Biochemist: The target is a response regulatory domain-containing protein.

Target sequence: MSDLLSGMRILVLEDEVLIAMDVEQLCRDNGAADVVVARNLAEIDTDRAAMEFQAAIVDVMLDGTSTLDFARHIHERNVPFVFASGYTDLDEIFAAFPDIAVIGKPYSGSDLVEAGAAAAGRRPA

Starting nanobody: QLQLVESGGGLVQAGGSMRLSCAASRNIDYYVMGWHRQAPGKQRELVAKIFLSNALYADSVKGRFTISRDNTKNTVYLQMNSLKVEDTAVYYCAAYVIGSGDSYWGQGTQVTVSS

Computed backbone of the complex, before any changes:
């Protein structure tokens, strides 16, 4: 396991309990200081996301609701994030976020951690 | 700075195939790599993007175009099959710094699809 996420507070938007637990454990195994899981958009707002977290892992669909508007707002505030998606044909996020990585489910743990770390600026200087 | 150089464009008949290449001056692992295109009189549009093993495509090219990369050569490819006249455009390679809004662009390569 790496420490690519060392010291980071990570936000995870994921409504599937087992997936959220797996992502949380993956982040902690790679050094995350804290992981906060939100299962729906009512549990988190963009101001809190911008103030508290060094990176977010954002499921494209959360409890039947698109996260596109939430993602747009945190993107405008320079909150680092990546999309995680079980849906490979996502025209809306494709064009709206050319600079944001989309990691497909079932995802490689290394791909997700590397994407999250890269989003937070954690790469060789 | 990251430098990107496209190659492989040209004239091709409708229904044909063409492969574009984008050579990067350094390691591309930490960028979202993309191909954009701009047809005459139209806005530039994202056609395909890839990060690590994860590739996504515009609806208009899905099933016909394939983006790939060879990290040992710092090169990104766009394989274009079943080409249509409406695919005629200048194709640009782009590298995005994740989360920062910074990007690097190549000079573009012309693809012309004749009927």
């Amino acid at each position: 396991m790496s420490d690519l996420l060392s010291g980071m507070r990570i936000l995870v938007l994921e409504d599937e309990v087992l997936i959220a637990m797996d992502v949380e454990q993956l982040c902690r195994d790679n050094g995350a200081a804290d992981v906060v899981v939100a299962r729906n958009l009512a549990e988190i707002d963009t101001d809190r996301a911008a103030m508290e977290f060094q990176a977010a892992i954002v499921d494209v669909m959360l409890d039947g609701t698109s996260t596109l508007d939430f993602a747009r707002h945190i993107h405008e505030r320079n909150v680092p994030f990546v999309f995680a998606s079980g849906y490979t044909d996502l025209d809306e996020i494709f064009a709206a976020f050319p600079d944001i990585a989309v990691i497909g489910k079932p995802y490689s743990g290394s791909d997700l951690v590397e994407a999250g770390a890269a989003a937070a600026g954690r790469r060789p200087a | 700075q990251l430098q990107l150089v496209e190659s492989g464009g040209g004239l091709v008949q409708a229904g044909g195939s063409m492969r574009l290449s984008c050579a990067a001056s350094r390691n591309i692992d930490y960028y979202v790599m993309g191909w954009h295109r701009q047809a005459p009189g139209k806005q530039r549009e994202l056609v395909a993007k890839i990060f690590l093993s994860n590739a996504l495509y515009a609806d208009s090219v899905k099933g016909r175009f394939t983006i790939s990369r060879d990290n040992t050569k710092n090169t990104v490819y766009l394989q274009m099959n079943s080409l249509k006249v409406e695919d005629t455009a200048v194709y640009y390679c782009a590298a995005y710094v994740i989360g920062s809004g910074d990007s690097y662009w190549g000079q573009g390569t012309q693809v012309t699809v004749s009927s």

Structural biologist: All structures and binding effects here are predictions, so experiments might show something different.

Biochemist: Numbering each chain sequentially, what does p.Asn54Lys in the binder's CDR2 do?

Structural biologist: It comes out far behind in the prediction. Asn54 rests against target Ile103 and hydrogen-bonds to the target's Gly104 backbone and Asp111. With lysine, no reliable binding arrangement emerges. A positive charge might seem suited to Asp111, but lysine probably cannot reproduce the short amide's bonding geometry.

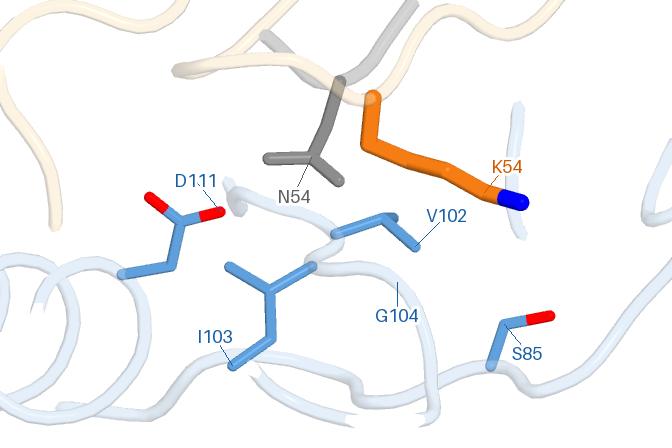
The p.Asn54Lys swap near target Ile103, Gly104 and Asp111, with the old side chain gray, the new one orange and target residues blue. These views use one predicted model apiece and draw its polar contacts as dashes; the text follows the consensus of the predictions, so the two can differ.

Biochemist: What about p.Lys49Val in CDR2 with p.Ile98Lys in CDR3?

Structural biologist: The pair is computed to be highly unfavorable, and its placement is uncertain. Binder Lys49 lies against target Phe94 and bonds to the target backbone at Phe97 and Ile100, which valine's side chain cannot do. Binder Ile98 covers target Ala118 and Ala119, an unpromising site for a charge. Either swap could be responsible.

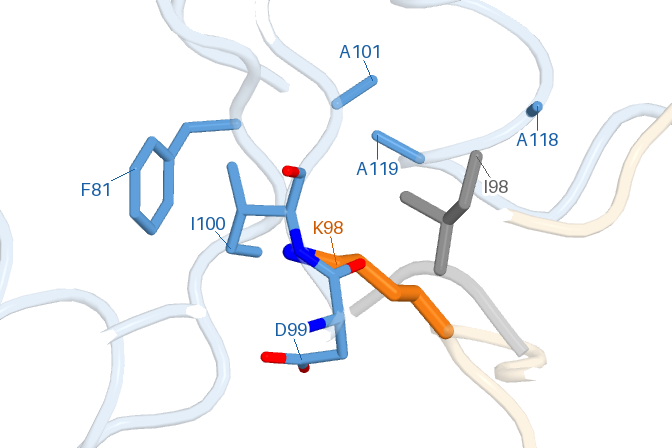
The p.Ile98Lys swap, overlaid on the earlier pose, near target Ala118 and Ala119.

Biochemist: And p.Ala58Val in CDR2?

Structural biologist: It gives a poorer predicted binder. Valine presses against target Phe94, which alanine only grazes, while binder Val32 loses contact with target Asp99. The extra bulk may shift the binder's seating.

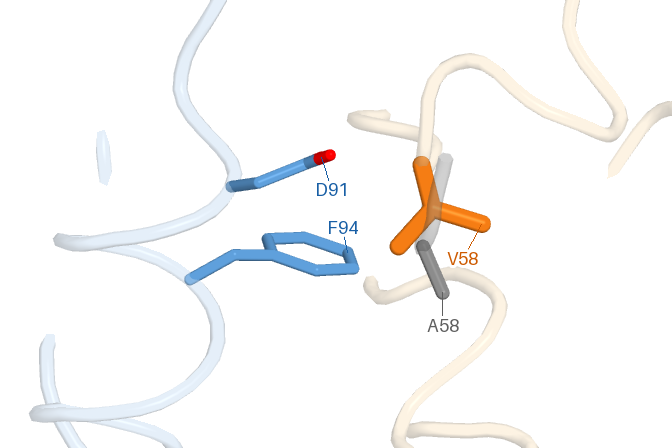
The p.Ala58Val swap beside target Asp91 and Phe94.

Biochemist: How do p.Leu52Phe and p.Asn54Arg fare together in CDR2?

Structural biologist: They are expected to reduce affinity sharply. Binder Leu52 normally lies against target Asp111 and Glu114, next to the bonds made by binder Asn54. Larger side chains may crowd this patch, but there is no dependable structure to show it.

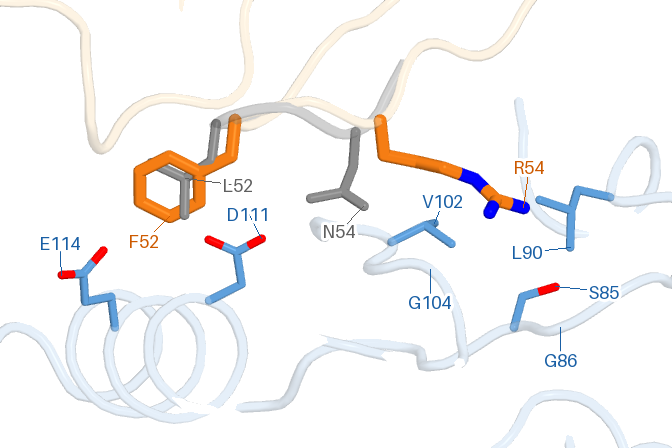
The p.Leu52Phe and p.Asn54Arg swaps near target Gly104, Asp111 and Glu114.

Biochemist: And p.Phe51Asn with p.Ser53Ile, in the same loop?

Structural biologist: That is predicted to be very harmful, leaving no convincing complex. The swaps remove a ring that covers target Ala101, Ala115 and Ala118, and a hydroxyl that bonds to target Asp111. Both losses plausibly matter, but this trial cannot separate them.

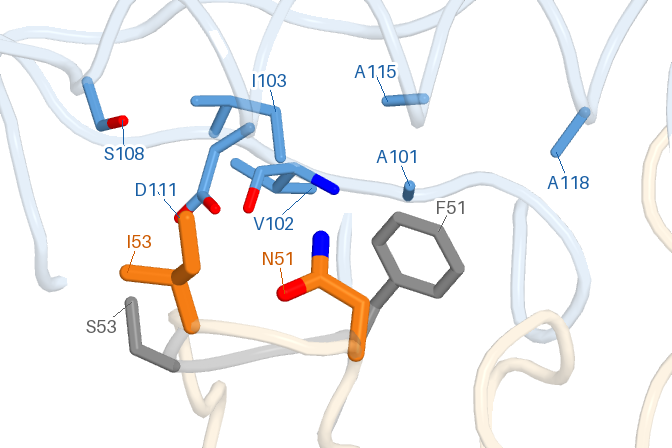
The p.Phe51Asn and p.Ser53Ile swaps, overlaid on the earlier pose, near target Ala101, Asp111 and Ala115.

Biochemist: What happens with p.Val32Ile in CDR1?

Structural biologist: It comes out ahead in the prediction and enters the working design. Isoleucine keeps valine's contacts with target Asp99 and Ala101 and also reaches target Ile100, suggesting that its extra carbon fills spare room. The backbones of binder Gly99 and Gly101 also gain hydrogen bonds to target Asp99.

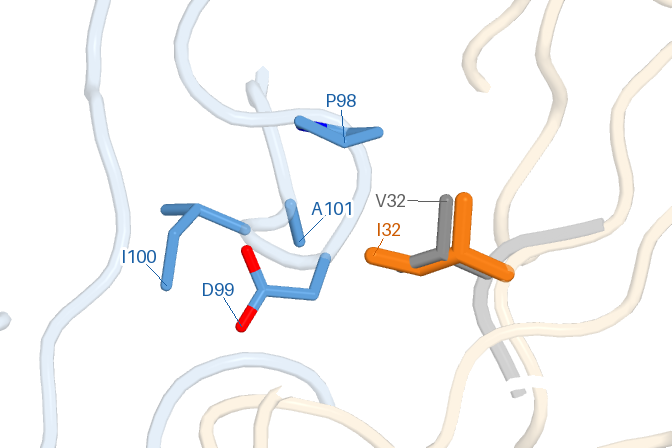
The p.Val32Ile swap beside target Asp99, Ile100 and Ala101.

Biochemist: What about p.Leu56Gly with p.Tyr57Asp in CDR2?

Structural biologist: They are predicted to be harmless, but bring no clear gain and are not kept. Glycine gives up leucine's packing against target Phe94 and Val102, while binder Ala58 settles onto Phe94, perhaps compensating. Binder position 57 only skims the target with either side chain.

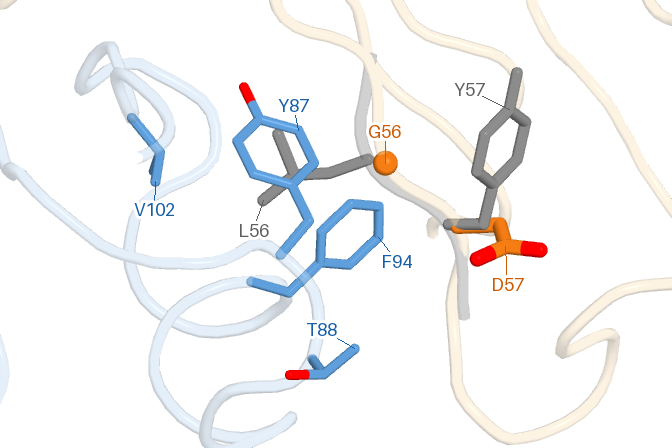
The p.Leu56Gly and p.Tyr57Asp swaps near target Phe94 and Val102.

Biochemist: And p.Tyr96Asn with p.Gly99Ser in CDR3?

Structural biologist: This pair is computed to be unfavorable. Tyrosine spans target Pro98 and Asp99, whereas asparagine reaches only Asp99. Serine preserves glycine's backbone bond to that aspartate, but binder Gly101 loses its own. Binder Ile32 and Asp59 also lose their packing against target Ala101 and Asp91, respectively. Removing the ring may loosen the interface, though serine could contribute.

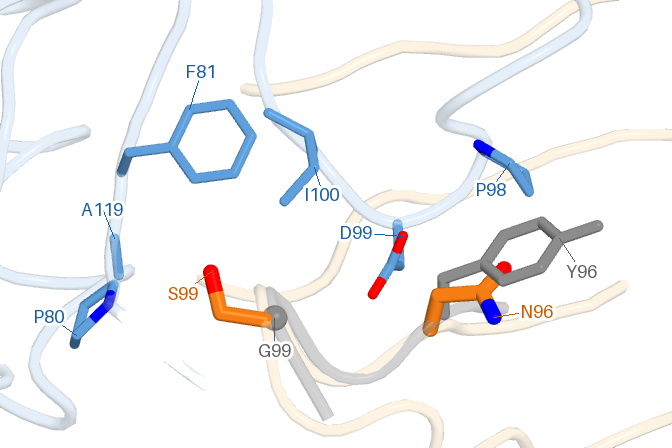
The p.Tyr96Asn and p.Gly99Ser swaps near target Pro98 and Asp99.

Biochemist: How does p.Tyr57Gly with p.Tyr96Val compare?

Structural biologist: It comes out behind the working design in the prediction. Valine holds target Pro98 but misses Asp99, and glycine merely brushes target Leu90. Binder Tyr30 gains contact with target Ala118, but binder Lys49 loses its bonds to the target backbone, and binder Ile32 leaves target Ala101. This again suggests a role for the ring at 96, without isolating it.

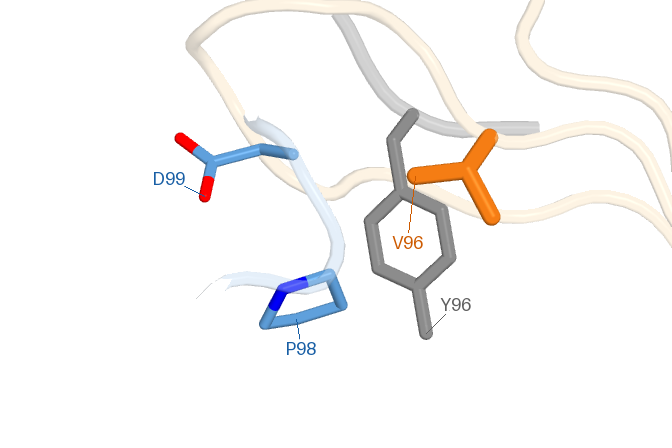
The p.Tyr96Val swap beside target Pro98 and Asp99.

Biochemist: What of p.Phe51Trp in CDR2 with p.Ser100Gly in CDR3?

Structural biologist: The result is a much poorer predicted binder, with no trustworthy placement. Binder Phe51 sits against target Ala101 and Ala115, where tryptophan may be too large. Binder Ser100 hardly meets target Asp99, but glycine there could make the loop floppier.

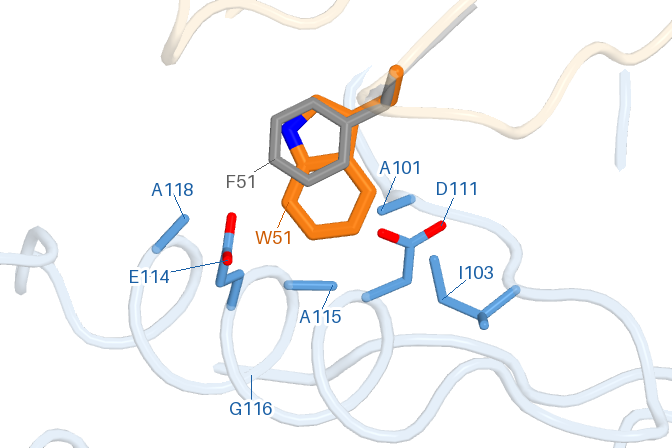
The p.Phe51Trp swap, overlaid on the earlier pose, near target Ala101 and Ala115.

Biochemist: And p.Leu56Gly with p.Ile98Leu?

Structural biologist: Together they are expected to enhance affinity, and both join the working design. Leucine, like isoleucine, covers target Ala118 and Ala119. Glycine again sheds packing, while binder Ala58 meets target Phe94 and framework Leu46 regains target Pro98. Binder Asp59 is no longer near the like-charged target Asp89, although binder Gly101 loses its bond to target Asp99. Leucine's shape may suit the target helix better, or reduced repulsion may help, but neither swap is tested alone.

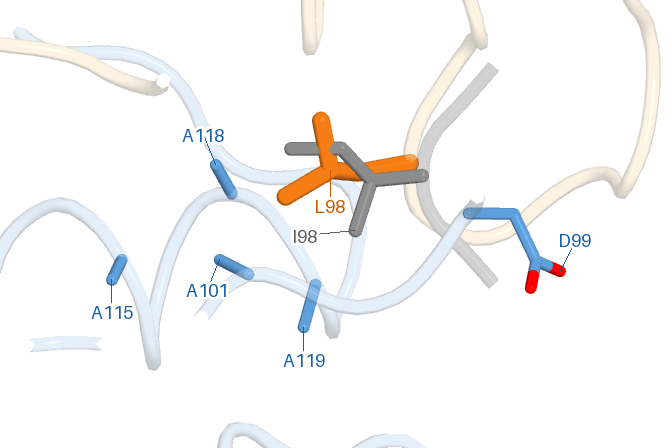
The p.Ile98Leu swap beside target Ala118 and Ala119.

Biochemist: What does p.Asn54His do?

Structural biologist: It comes out about level in the prediction, so asparagine stays. Histidine retains the contact with target Ile103 and the hydrogen bonds to target Gly104 and Asp111, and adds packing against Asp111. Its ring nitrogens can apparently stand in for the amide.

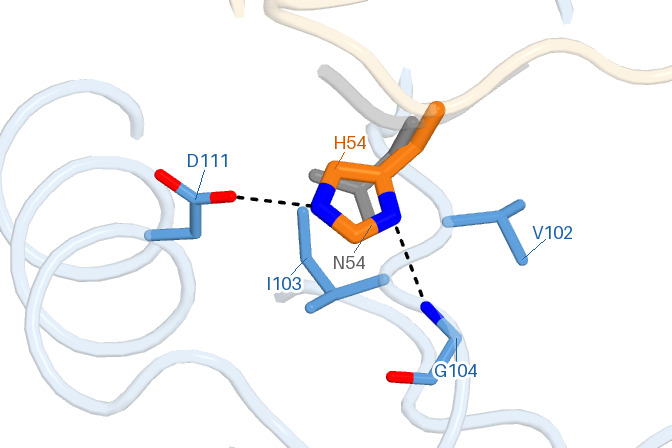
The p.Asn54His swap near target Ile103, Gly104 and Asp111.

Biochemist: How about p.Leu52Gln?

Structural biologist: It is computed to be strongly unfavorable. Leucine leans on target Asp111 and Glu114, while glutamine finds no lasting partner. Binder Asn54 also loses its bond to Asp111, and binder Ala58 leaves target Phe94. Leucine may therefore help seat the whole loop.

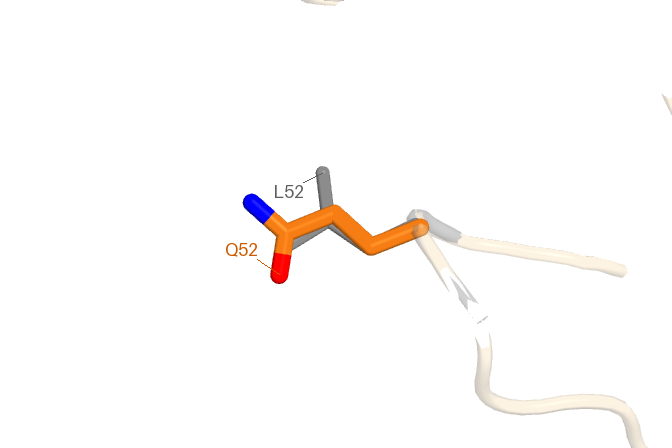
The p.Leu52Gln swap, with the old binder overlaid on the new pose and no target residue near enough to draw.

Biochemist: And p.Leu52Tyr?

Structural biologist: That is expected to reduce affinity greatly. Tyrosine keeps leucine's contacts with target Asp111 and Glu114 and even adds a hydrogen bond to Glu114, so the contacts do not explain the result.

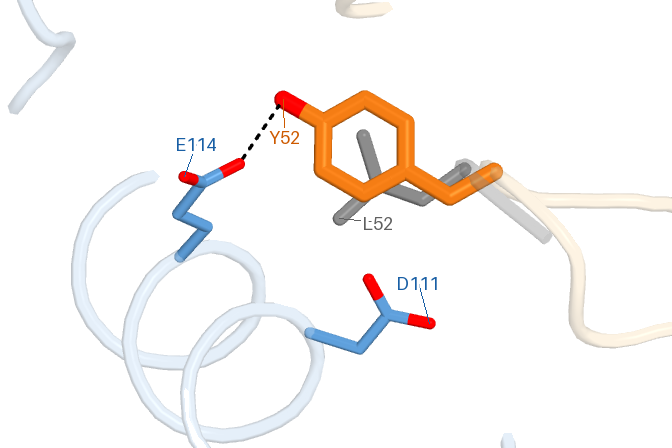
The p.Leu52Tyr swap beside target Asp111 and Glu114.

Biochemist: What about p.Gly56Arg in CDR2 with p.Ser103Ala in CDR3?

Structural biologist: The pair is predicted to be helpful, and both are carried forward. Where glycine scarcely reaches the target, arginine lies along target Phe94 and Val102 and forms a salt bridge with target Asp89. Its long stem suits the nonpolar patch, and its charged tip suits the acidic edge. The backbones of binder Ser100 and Gly101 also gain bonds to target Asp99. Binder residue 103 has no persistent target contact either way, so arginine is the likelier contributor, though that remains an inference.

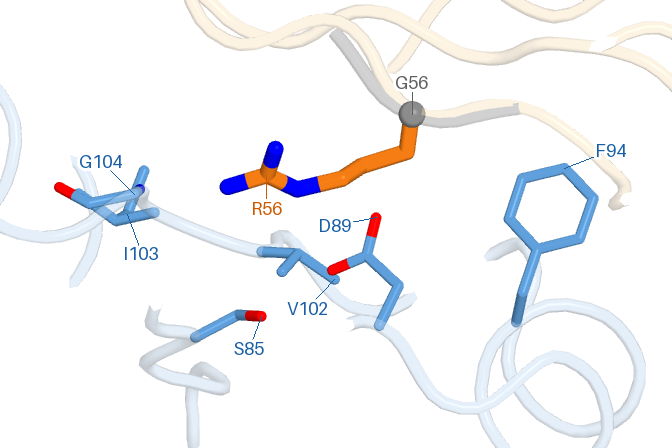
The p.Gly56Arg swap near target Asp89, Phe94 and Val102.

Biochemist: And p.Asn54Phe?

Structural biologist: It makes a far poorer predicted binder. The ring touches target Ile103, Gly104 and Asp111 but cannot supply asparagine's hydrogen bonds, and binder Ser53 loses its bond to Asp111 too. Since histidine is tolerated and lysine is not, this site seems to need precisely placed polar atoms.

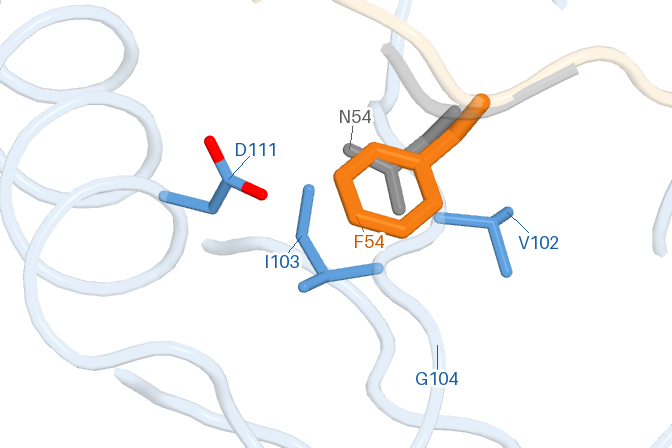
The p.Asn54Phe swap near target Ile103, Gly104 and Asp111.

Biochemist: Which design is best overall?

Structural biologist: The working design carrying p.Val32Ile, p.Leu56Arg (by way of glycine), p.Ile98Leu and p.Ser103Ala. It comes out far ahead of the start in the prediction, and its interface is modelled with confidence.

Final sequence: QLQLVESGGGLVQAGGSMRLSCAASRNIDYYIMGWHRQAPGKQRELVAKIFLSNARYADSVKGRFTISRDNTKNTVYLQMNSLKVEDTAVYYCAAYVLGSGDAYWGQGTQVTVSS

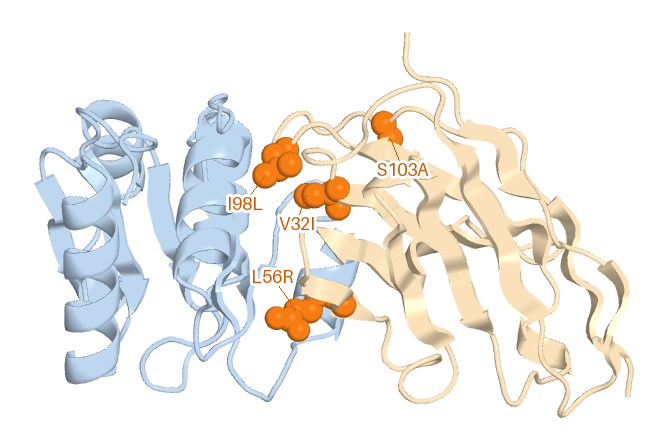
The whole final complex, with the target pale blue, the binder pale orange and side chains that differ from the start as orange spheres.

Biochemist: So what does this target want from a binder?

Structural biologist: Around target Gly104 and Asp111, the predictions favor compact hydrogen-bonding groups: asparagine or histidine at binder position 54, alongside Ser53 and the aliphatic Leu52. They favor closely fitted nonpolar side chains nearby, with binder Ile32 against target Ile100, binder Phe51 over target Ala101 and Ala115, and binder Leu98 over target Ala118 and Ala119.

The target loop from Phe97 to Ile100 is best met by binder Lys49, the ring of binder Tyr96 and the CDR3 backbone. A long, positive side chain at binder position 56 can serve both target Phe94 and Asp89. Support for the choices at 49, 51, 53, 56, 96 and 98 comes only from paired swaps, so it is less certain.

The predictions argue against lysine or phenylalanine at binder position 54, glutamine or tyrosine at 52, and valine at 58. An added contact is no guarantee of better predicted binding, particularly when it costs existing hydrogen bonds.